The starting design is a 63-residue minibinder with three helices, modelled against a DinB family protein from the Bacteroidota/Chlorobiota group.

Target sequence: MENISSAFRSQYIGALTMLKNSIIACPDEVWNDSSYGNRFWHLSYHALFFTAFYLSPSMGKSNLWEKCRKTYHALSKWESEPDYDPEQNIPYTKEELLEFHDFIIARLDIAFDELPLDSPSGFPWISFNKFHLHIYNLRHLQHHTGQLSERIRQVTGEGVAWVGKG

Starting binder sequence: NEEAIKMVKELAEDFSIEQLEIYAGILKDQIEEVKDEGDDDDVEFLEDLLAIIIEELKKKQQQ

Modelled complex:
């Protein structure tokens, strides 16, 4: 019988593979295309960032990818950061975001050994436990991956293949 | 909430300037999201956490 941690890891790998394949498949002219509500590279970064962040043991023990930029997690302007304008963001390259993907894959090897799934989430604004957080995190990751894979299908005529597990 | 505030106070002293900047940005983003939902008690809690991060960031930037 497969345990809960290996099921989570399998589903994270499946979703991350679909995100990776979407990044690879994205045409160069689509990568930073401003005609969409959110730039392809920016949605990709946002999804990768929060996947990695919520895979961390806690806010206090989060291991950030060394190339994270302080405001880039936010897809929109917000009032308490008036100098932040996502339209002025410098895009990450595909190679950089594939590096971020690989960073997260490496974290998956140890993430489920760090704390029990019935532990608190480790993030002050997340009131539910680790088990529930992984469901939330997977849902968020797949939500944005779906947006990106649909954009690829609309532009190229072919979708990114479904990956049911990793 | 009081335990989370205590935890962040203790941990913030060990954060780098880069970590403090990123965490402040995440908290600012969360505050705006929760304000849109209208939960004033959660906003106050998050603002307390943000204040801790900002104070430590200012302290480290002066060293």
């Amino acid at each position: 019988m497969e345990n809960i941690s290996s099921a989570f890891r399998s589903q994270y790998i499946g979703a991350l593979t679909m995100l990776k394949n979407s990044i690879i498949a994205c045409p160069d002219e689509v990568w930073n295309d401003s005609s969409y509500g959110n730039r392809f590279w920016h949605l990709s970064y946002h999804a990768l960032f929060f996947t990695a962040f919520y895979l961390s043991p806690s806010m206090g023990k989060s291991n950030l990818w060394e190339k994270c930029r302080k405001t880039y997690h936010a897809l929109s302007k917000w009032e308490s950061e008036p100098d932040y304008d996502p339209e002025q963001n410098i895009p990450y390259t595909k190679e950089e975001l594939l590096e971020f993907h690989d960073f997260i894959i490496a974290r998956l090897d140890i993430a489920f050994d760090e704390l029990p799934l019935d532990s608190p989430s480790g993030f002050p604004w997340i009131s539910f436990n680790k088990f529930h957080l992984h469901i939330y995190n997977l849902r968020h990751l797949q939500h944005h991956t779906g947006q990106l894979s649909e954009r690829i299908r609309q532009v190229t005529g072919e979708g990114v293949a479904w990956v049911g597990k990793g | 909430n009081e335990e989370a505030i205590k935890m962040v106070k203790e941990l913030a002293e060990d954060f780098s300037i880069e970590q403090l900047e990123i965490y402040a940005g995440i908290l600012k983003d969360q505050i705006e999201e929760v304000k849109d939902e209208g939960d004033d008690d959660d906003v106050e809690f998050l603002e307390d956490l943000l204040a801790i991060i900002i104070e430590e960031l200012k302290k480290k930037q002066q060293q």

Helix 2 of the binder supplies most of the interface. Its I22 and I26 lie against target F49 and nearby residues, Y23 meets target M59 and S62, and K28 and E32 reach the target loop from W78 to E81. Binder L11 and F15 cover target G60, while helix 3 rests on target M59, P124 and W125. All structures here, and all gains, losses and neutral effects, are computed estimates rather than measurements.

## Mutant 1: D29Y and L49E

The D29Y/L49E variant is predicted to lose affinity relative to the starting design. Binder D29, in helix 2, only grazes target H73 and W78, while L49, in helix 3, rests on target P124. The mutant cannot be placed reliably, so its contacts offer no explanation. A bulky ring at 29 or a charge beside the proline could each be costly. The starting design remains the current lead.

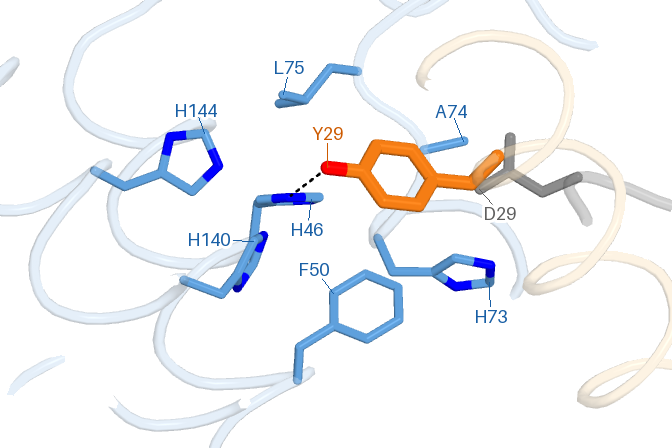
D29Y near target H73, A74 and L75, with the old side chain in gray, the new one in orange and target residues in blue. Dashes in these pictures mark polar contacts in a single prediction; the discussion ignores those that don't recur across predictions.

## Mutant 2: E18R

The modelled interface with E18R is likely better than that of the current lead. Glutamate at this helix 2 position has no lasting partner, whereas arginine hydrogen-bonds to the backbone of target W65 and lies against target E66. A positive hydrogen-bond donor plausibly suits backbone carbonyls and an acidic neighbour. Although binder E32 loses some contacts, E18R is carried forward.

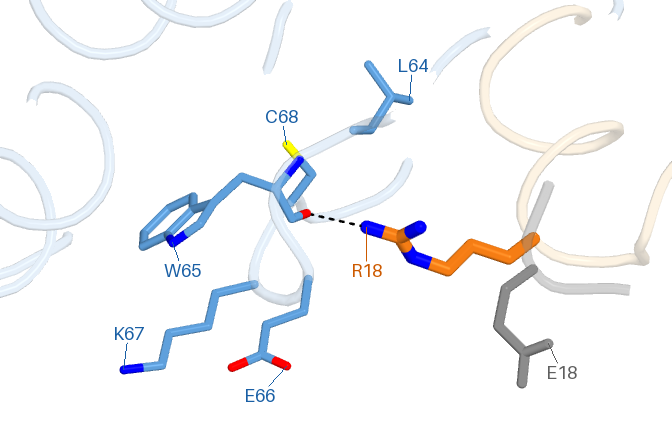
E18R beside the target stretch from L64 to C68.

## Mutant 3: Y23S

In silico, Y23S should lower affinity for the target. The helix 2 tyrosine presses against target F53 and M59 and hydrogen-bonds to target S62 and the M59 backbone. Serine keeps only a faint touch on that methionine. It still has a hydroxyl, but appears too short to replace the ring. The edit is dropped.

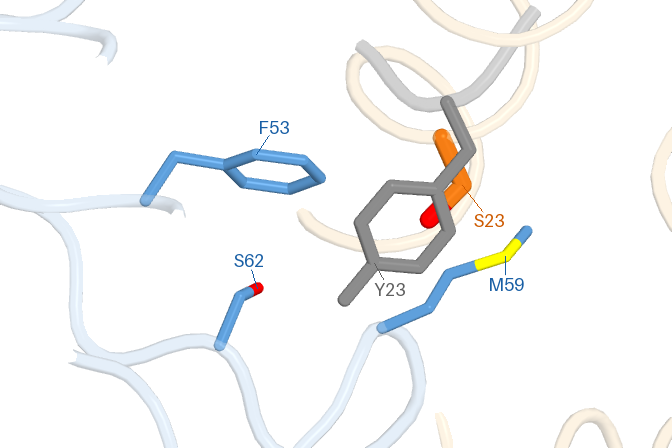
Y23S with target F53, M59 and S62.

## Mutant 4: G25L

The G25L variant is expected to lose affinity. In helix 2, the glycine backbone hydrogen-bonds to target H73. Leucine reaches target K70, T71 and E81, but that bond disappears, as does the packing of binder I22 on target F49 and binder Q30 on target W125. The added bulk may prop the helix away from its seat. The current lead stands.

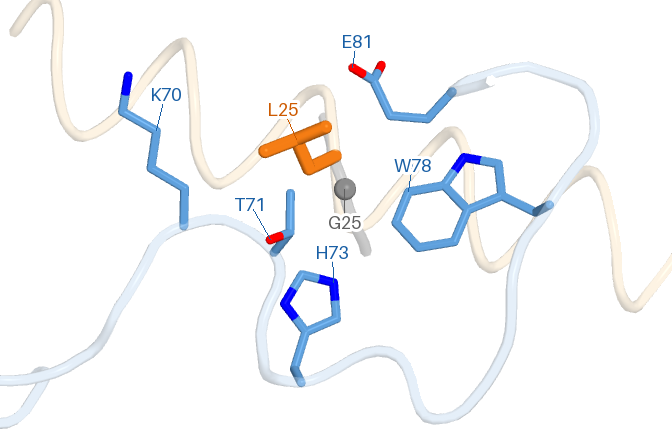
G25L among target K70, T71, H73, W78 and E81.

## Mutant 5: L49W

With L49W, the computed interface is likely worse than the current lead's. The helix 3 leucine only brushes target P124 in that design, and tryptophan packs against both target P124 and M59. These added contacts do not explain the decline, though the large ring may be hard to accommodate. Leucine stays.

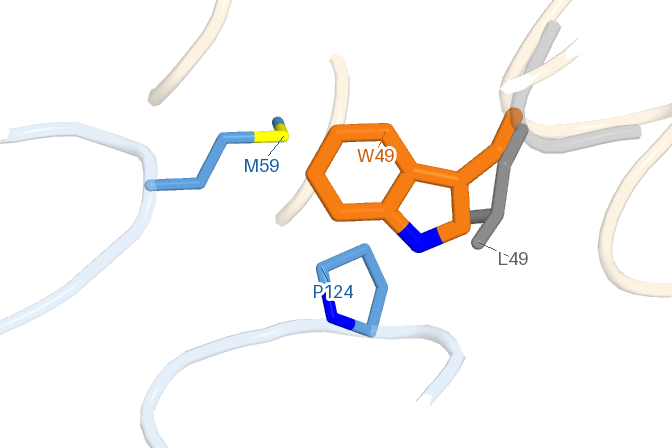
L49W with target M59 and P124.

## Mutant 6: Y23H and D42Q

Together, Y23H and D42Q should raise predicted affinity. Histidine preserves the ring packing on target F53 and M59 and the bond to the latter's backbone, while giving up the bond to target S62. In helix 3, the previously unengaged position 42 now skims target W125, and binder V8 and L11 gain contact with target M59. A more compact ring or the removal of a negative charge may help, but their effects cannot be separated. Both edits are kept.

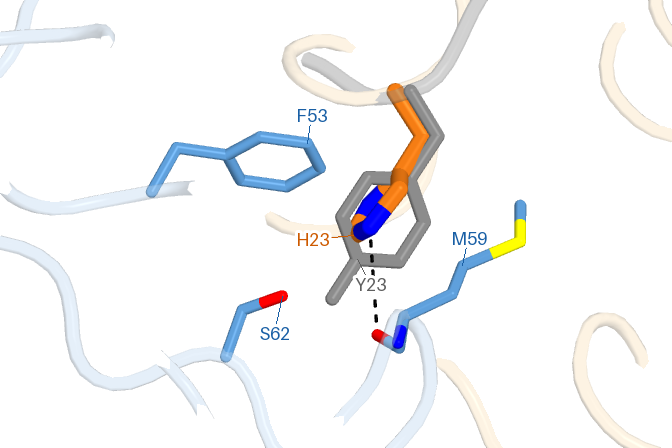
Y23H with target F53, M59 and S62.

## Mutant 7: E21S and I22M

The E21S/I22M variant loses affinity in the prediction. Both edits lie in helix 2. Serine still touches target K70 but cannot form glutamate's salt bridge. Methionine keeps target F49 and trades target L64 for C68, K70 and H73. Meanwhile, binder R18 and G25 lose hydrogen bonds to the target, suggesting a less favorable seating of the helix. Neither edit is retained.

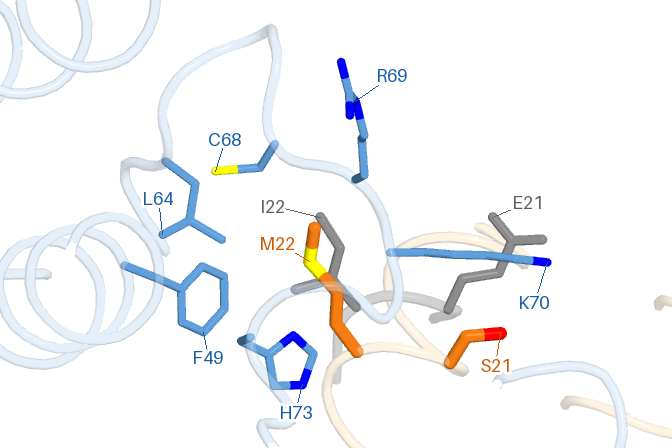
I22M and E21S with target F49, L64, C68, K70 and H73.

## Mutant 8: I22N and E32W

The modelled interface for I22N with E32W is likely far worse than that of the current lead. Along helix 2, binder I22 sits against target F49 and L64, and binder E32 against target W78. No trustworthy arrangement emerges for the mutant. A polar asparagine in a hydrophobic patch is a reasonable suspect, but the bulky tryptophan may contribute too. Both edits are discarded.

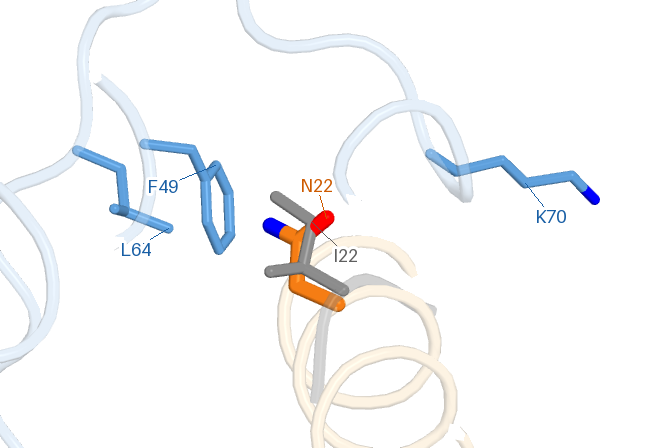
I22N with target F49, L64 and K70.

## Mutant 9: L11I

By computation, L11I should raise affinity. Leucine in helix 1 touches target M59 and G60, and isoleucine keeps only the glycine. Elsewhere, binder I22 gains target K70, binder H23 bonds to target S62, and binder E32 bonds to the target S80 backbone while escaping the charge of target E79. The benefit may thus be indirect, and it comes despite the loss of binder E21's salt bridge. L11I joins the current lead.

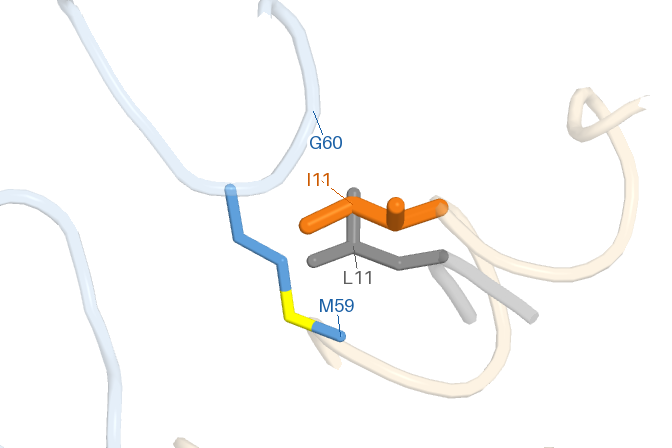
L11I beside target M59 and G60.

## Mutant 10: E3A, E32Q and F45L

The E3A/E32Q/F45L variant is predicted to keep about the same affinity. Position 3, in helix 1, has no stable target contact either way. Binder Q32 loses glutamate's bonds to the backbone of target E79 and S80, and L45 in helix 3 touches target P124 more lightly than phenylalanine does. New contacts from binder I11 to target M59 and binder Q42 to target W125 may compensate. The current lead is unchanged.

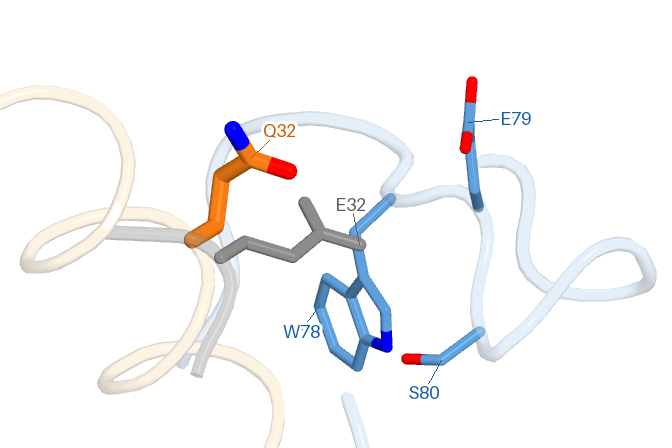
E32Q with target W78, E79 and S80.

## Mutant 11: F15W and R18Q

For F15W with R18Q, the predicted interface is likely worse than the current lead's. In the binder loop, tryptophan covers target M59 and G60 just as phenylalanine does. Glutamine at 18 still bonds to the target backbone, but no longer lies against target E66. Losing the positive charge could matter, as could the larger ring. The pair is set aside.

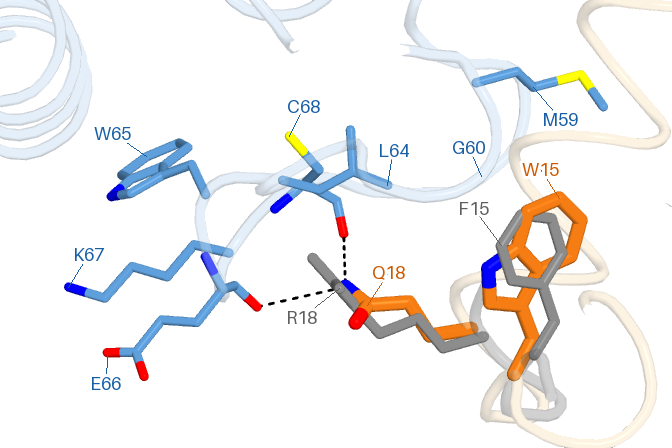
R18Q and F15W with target M59, G60 and L64 through C68.

## Mutant 12: S16N and G25A

In silico, S16N with G25A should increase affinity. Binder loop position 16 makes no steady contact before or after. Alanine at 25 adds packing against target T71 and W78 and, unlike the earlier leucine, preserves the backbone bond to target H73. A methyl group may be just enough to fill this space, although a contribution from S16N cannot be excluded. Both edits go forward.

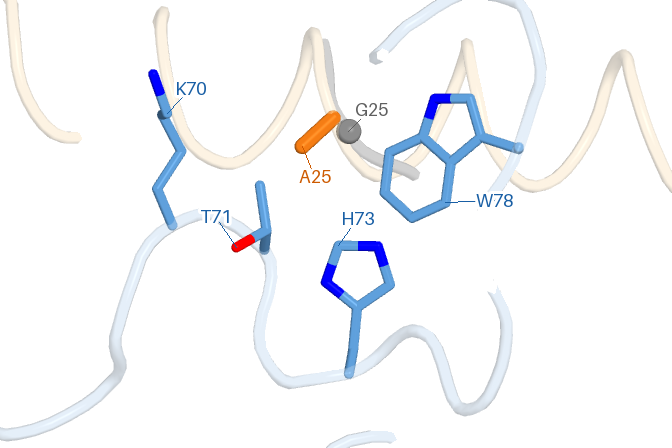
G25A with target K70, T71, H73 and W78.

## Mutant 13: F15L

The F15L variant suffers a large predicted loss of affinity. The loop phenylalanine covers target M59 and G60, whereas leucine scarcely reaches the glycine. Binder R18 also loses its packing on target E66, and binder H23 its bond to target S62. Because glycine leaves the backbone exposed, a broad, flat ring probably covers it better than a branched chain. Phenylalanine stays.

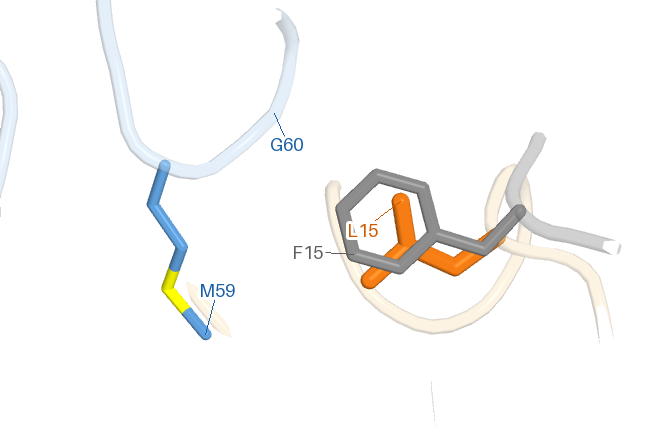
F15L beside target M59 and G60.

## Mutant 14: M7Y, R18K and Q30M

The computed interface with M7Y, R18K and Q30M is likely better than that of the current lead. In helix 1, tyrosine turns a glancing contact with target P124 into packing and hydrogen-bonds to target S58 and the G60 backbone. In helix 2, lysine retains the positive charge and the bonds to the backbone of target E66 and C68, though not W65. Methionine settles against target W125, which glutamine only skims. The new packing and bonds plausibly help, but no edit is tested alone. All three are adopted.

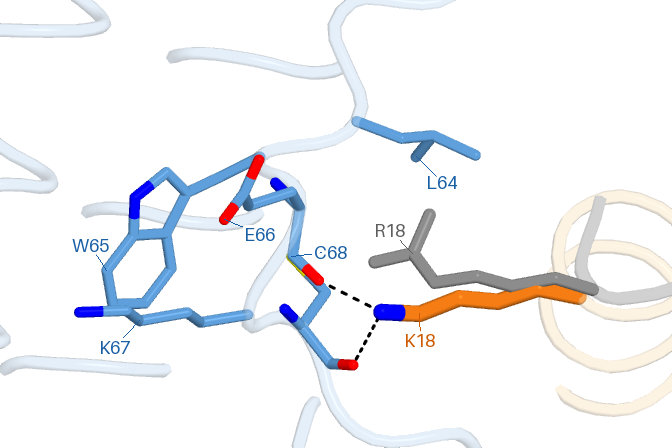
R18K along target L64 through C68.

## Mutant 15: L27I

In the model, L27I should leave affinity essentially unaltered. The helix 2 leucine leans on target W125, while isoleucine merely brushes target M59. Binder L46 also loses contact with the tryptophan. The contacts do not explain why these losses cost so little. The current lead keeps leucine.

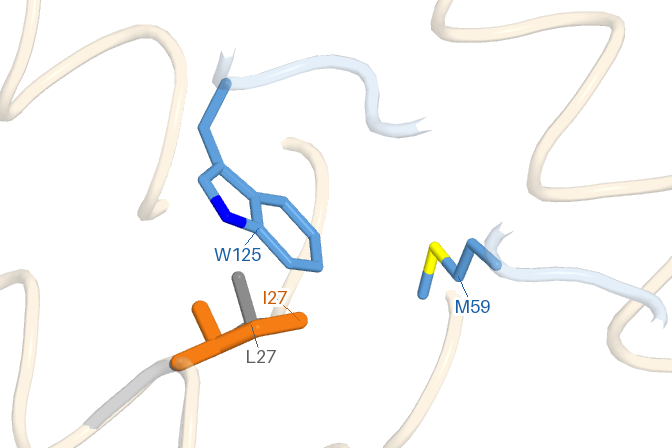
L27I with target M59 and W125.

## Mutant 16: I11Q and K28M

The I11Q/K28M variant is expected to bind more weakly. Glutamine in helix 1 gives up most of isoleucine's contact with target M59 and G60. Methionine in helix 2 exchanges a salt bridge with target E81 for packing on target W78. Binder Y7 and H23 also lose hydrogen bonds. Reduced hydrophobic cover or the missing charge pair could be responsible, and neither edit is kept.

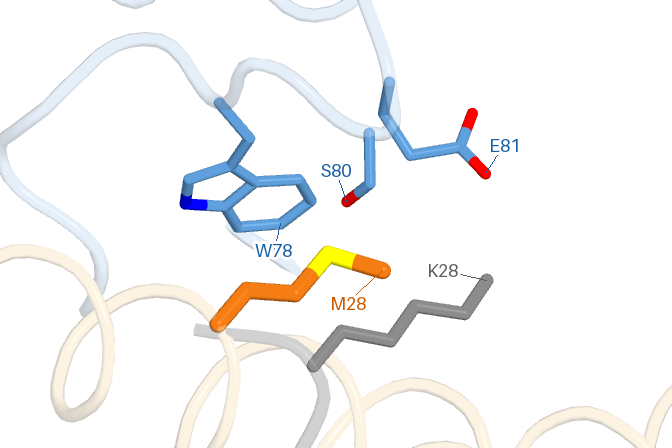
K28M with target W78, S80 and E81.

## Mutant 17: A25I and L49W

With A25I and L49W, the modelled interface is likely far worse than the current lead's. Isoleucine adds target T71 and E81 to alanine's contacts, and tryptophan again adds target M59. However, binder Y7 loses its hold on target G60 and P124, and binder I11 loses target M59. Extra bulk at each position was already unfavorable alone, so crowding is a plausible cause. Both edits are rejected.

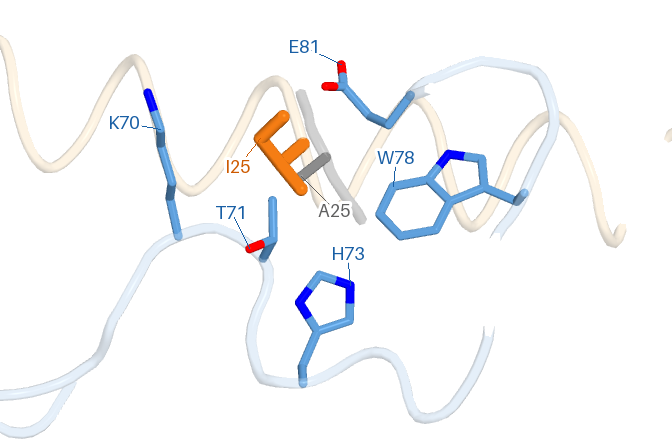
A25I among target K70, T71, H73, W78 and E81.

## The resulting design

The best design is mutant 14, which carries M7Y, L11I, S16N, E18K, Y23H, G25A, Q30M and D42Q relative to the start. It is predicted to be far better than the starting design, and its interface is modelled with confidence.

Final binder sequence: NEEAIKYVKEIAEDFNIKQLEIHAAILKDMIEEVKDEGDDDQVEFLEDLLAIIIEELKKKQQQ

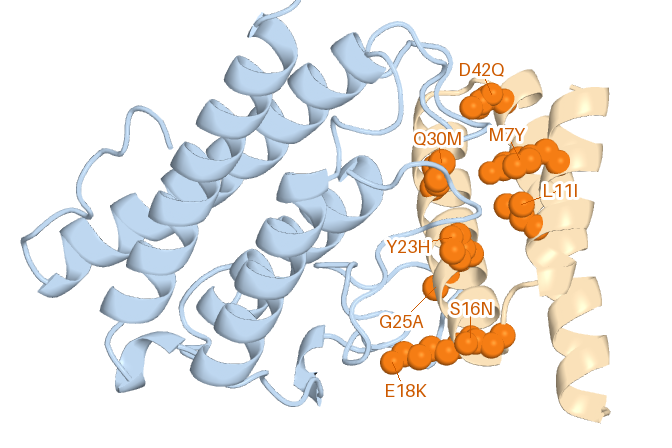
The final complex, with the target in pale blue, the binder in pale orange and side chains that differ from the start as orange spheres.

## What this target wants

The predictions favor a closely seated helix 2 with a hydrophobic centre. Binder I22 and I26 cover the patch formed by target F49, F53 and L64, and a ring at binder position 23 meets target F53 and M59. Binder position 25 does best when small, with alanine in the best design.

Around this centre, the models favor a positive hydrogen-bond donor at binder position 18, facing the backbone near target E66, and they retain the salt bridge from binder K28 to target E81. Binder I11 and F15 cover the target loop at M59 and G60. Binder Y7 and M30 add packing on target P124 and W125 alongside helix 3, though their benefit is seen only in combination. Conservative edits at binder positions 27, 32 and 45 appear tolerated.

The predictions argue against removing the rings at binder positions 15 and 23 or adding large side chains at 25 and 49. Less certainly, since the evidence comes from combined edits, they also disfavor polar residues at 11, 22 and 49. Extra contacts are a poor guide on their own, because a larger side chain can touch more of the target while loosening the rest of the modelled interface.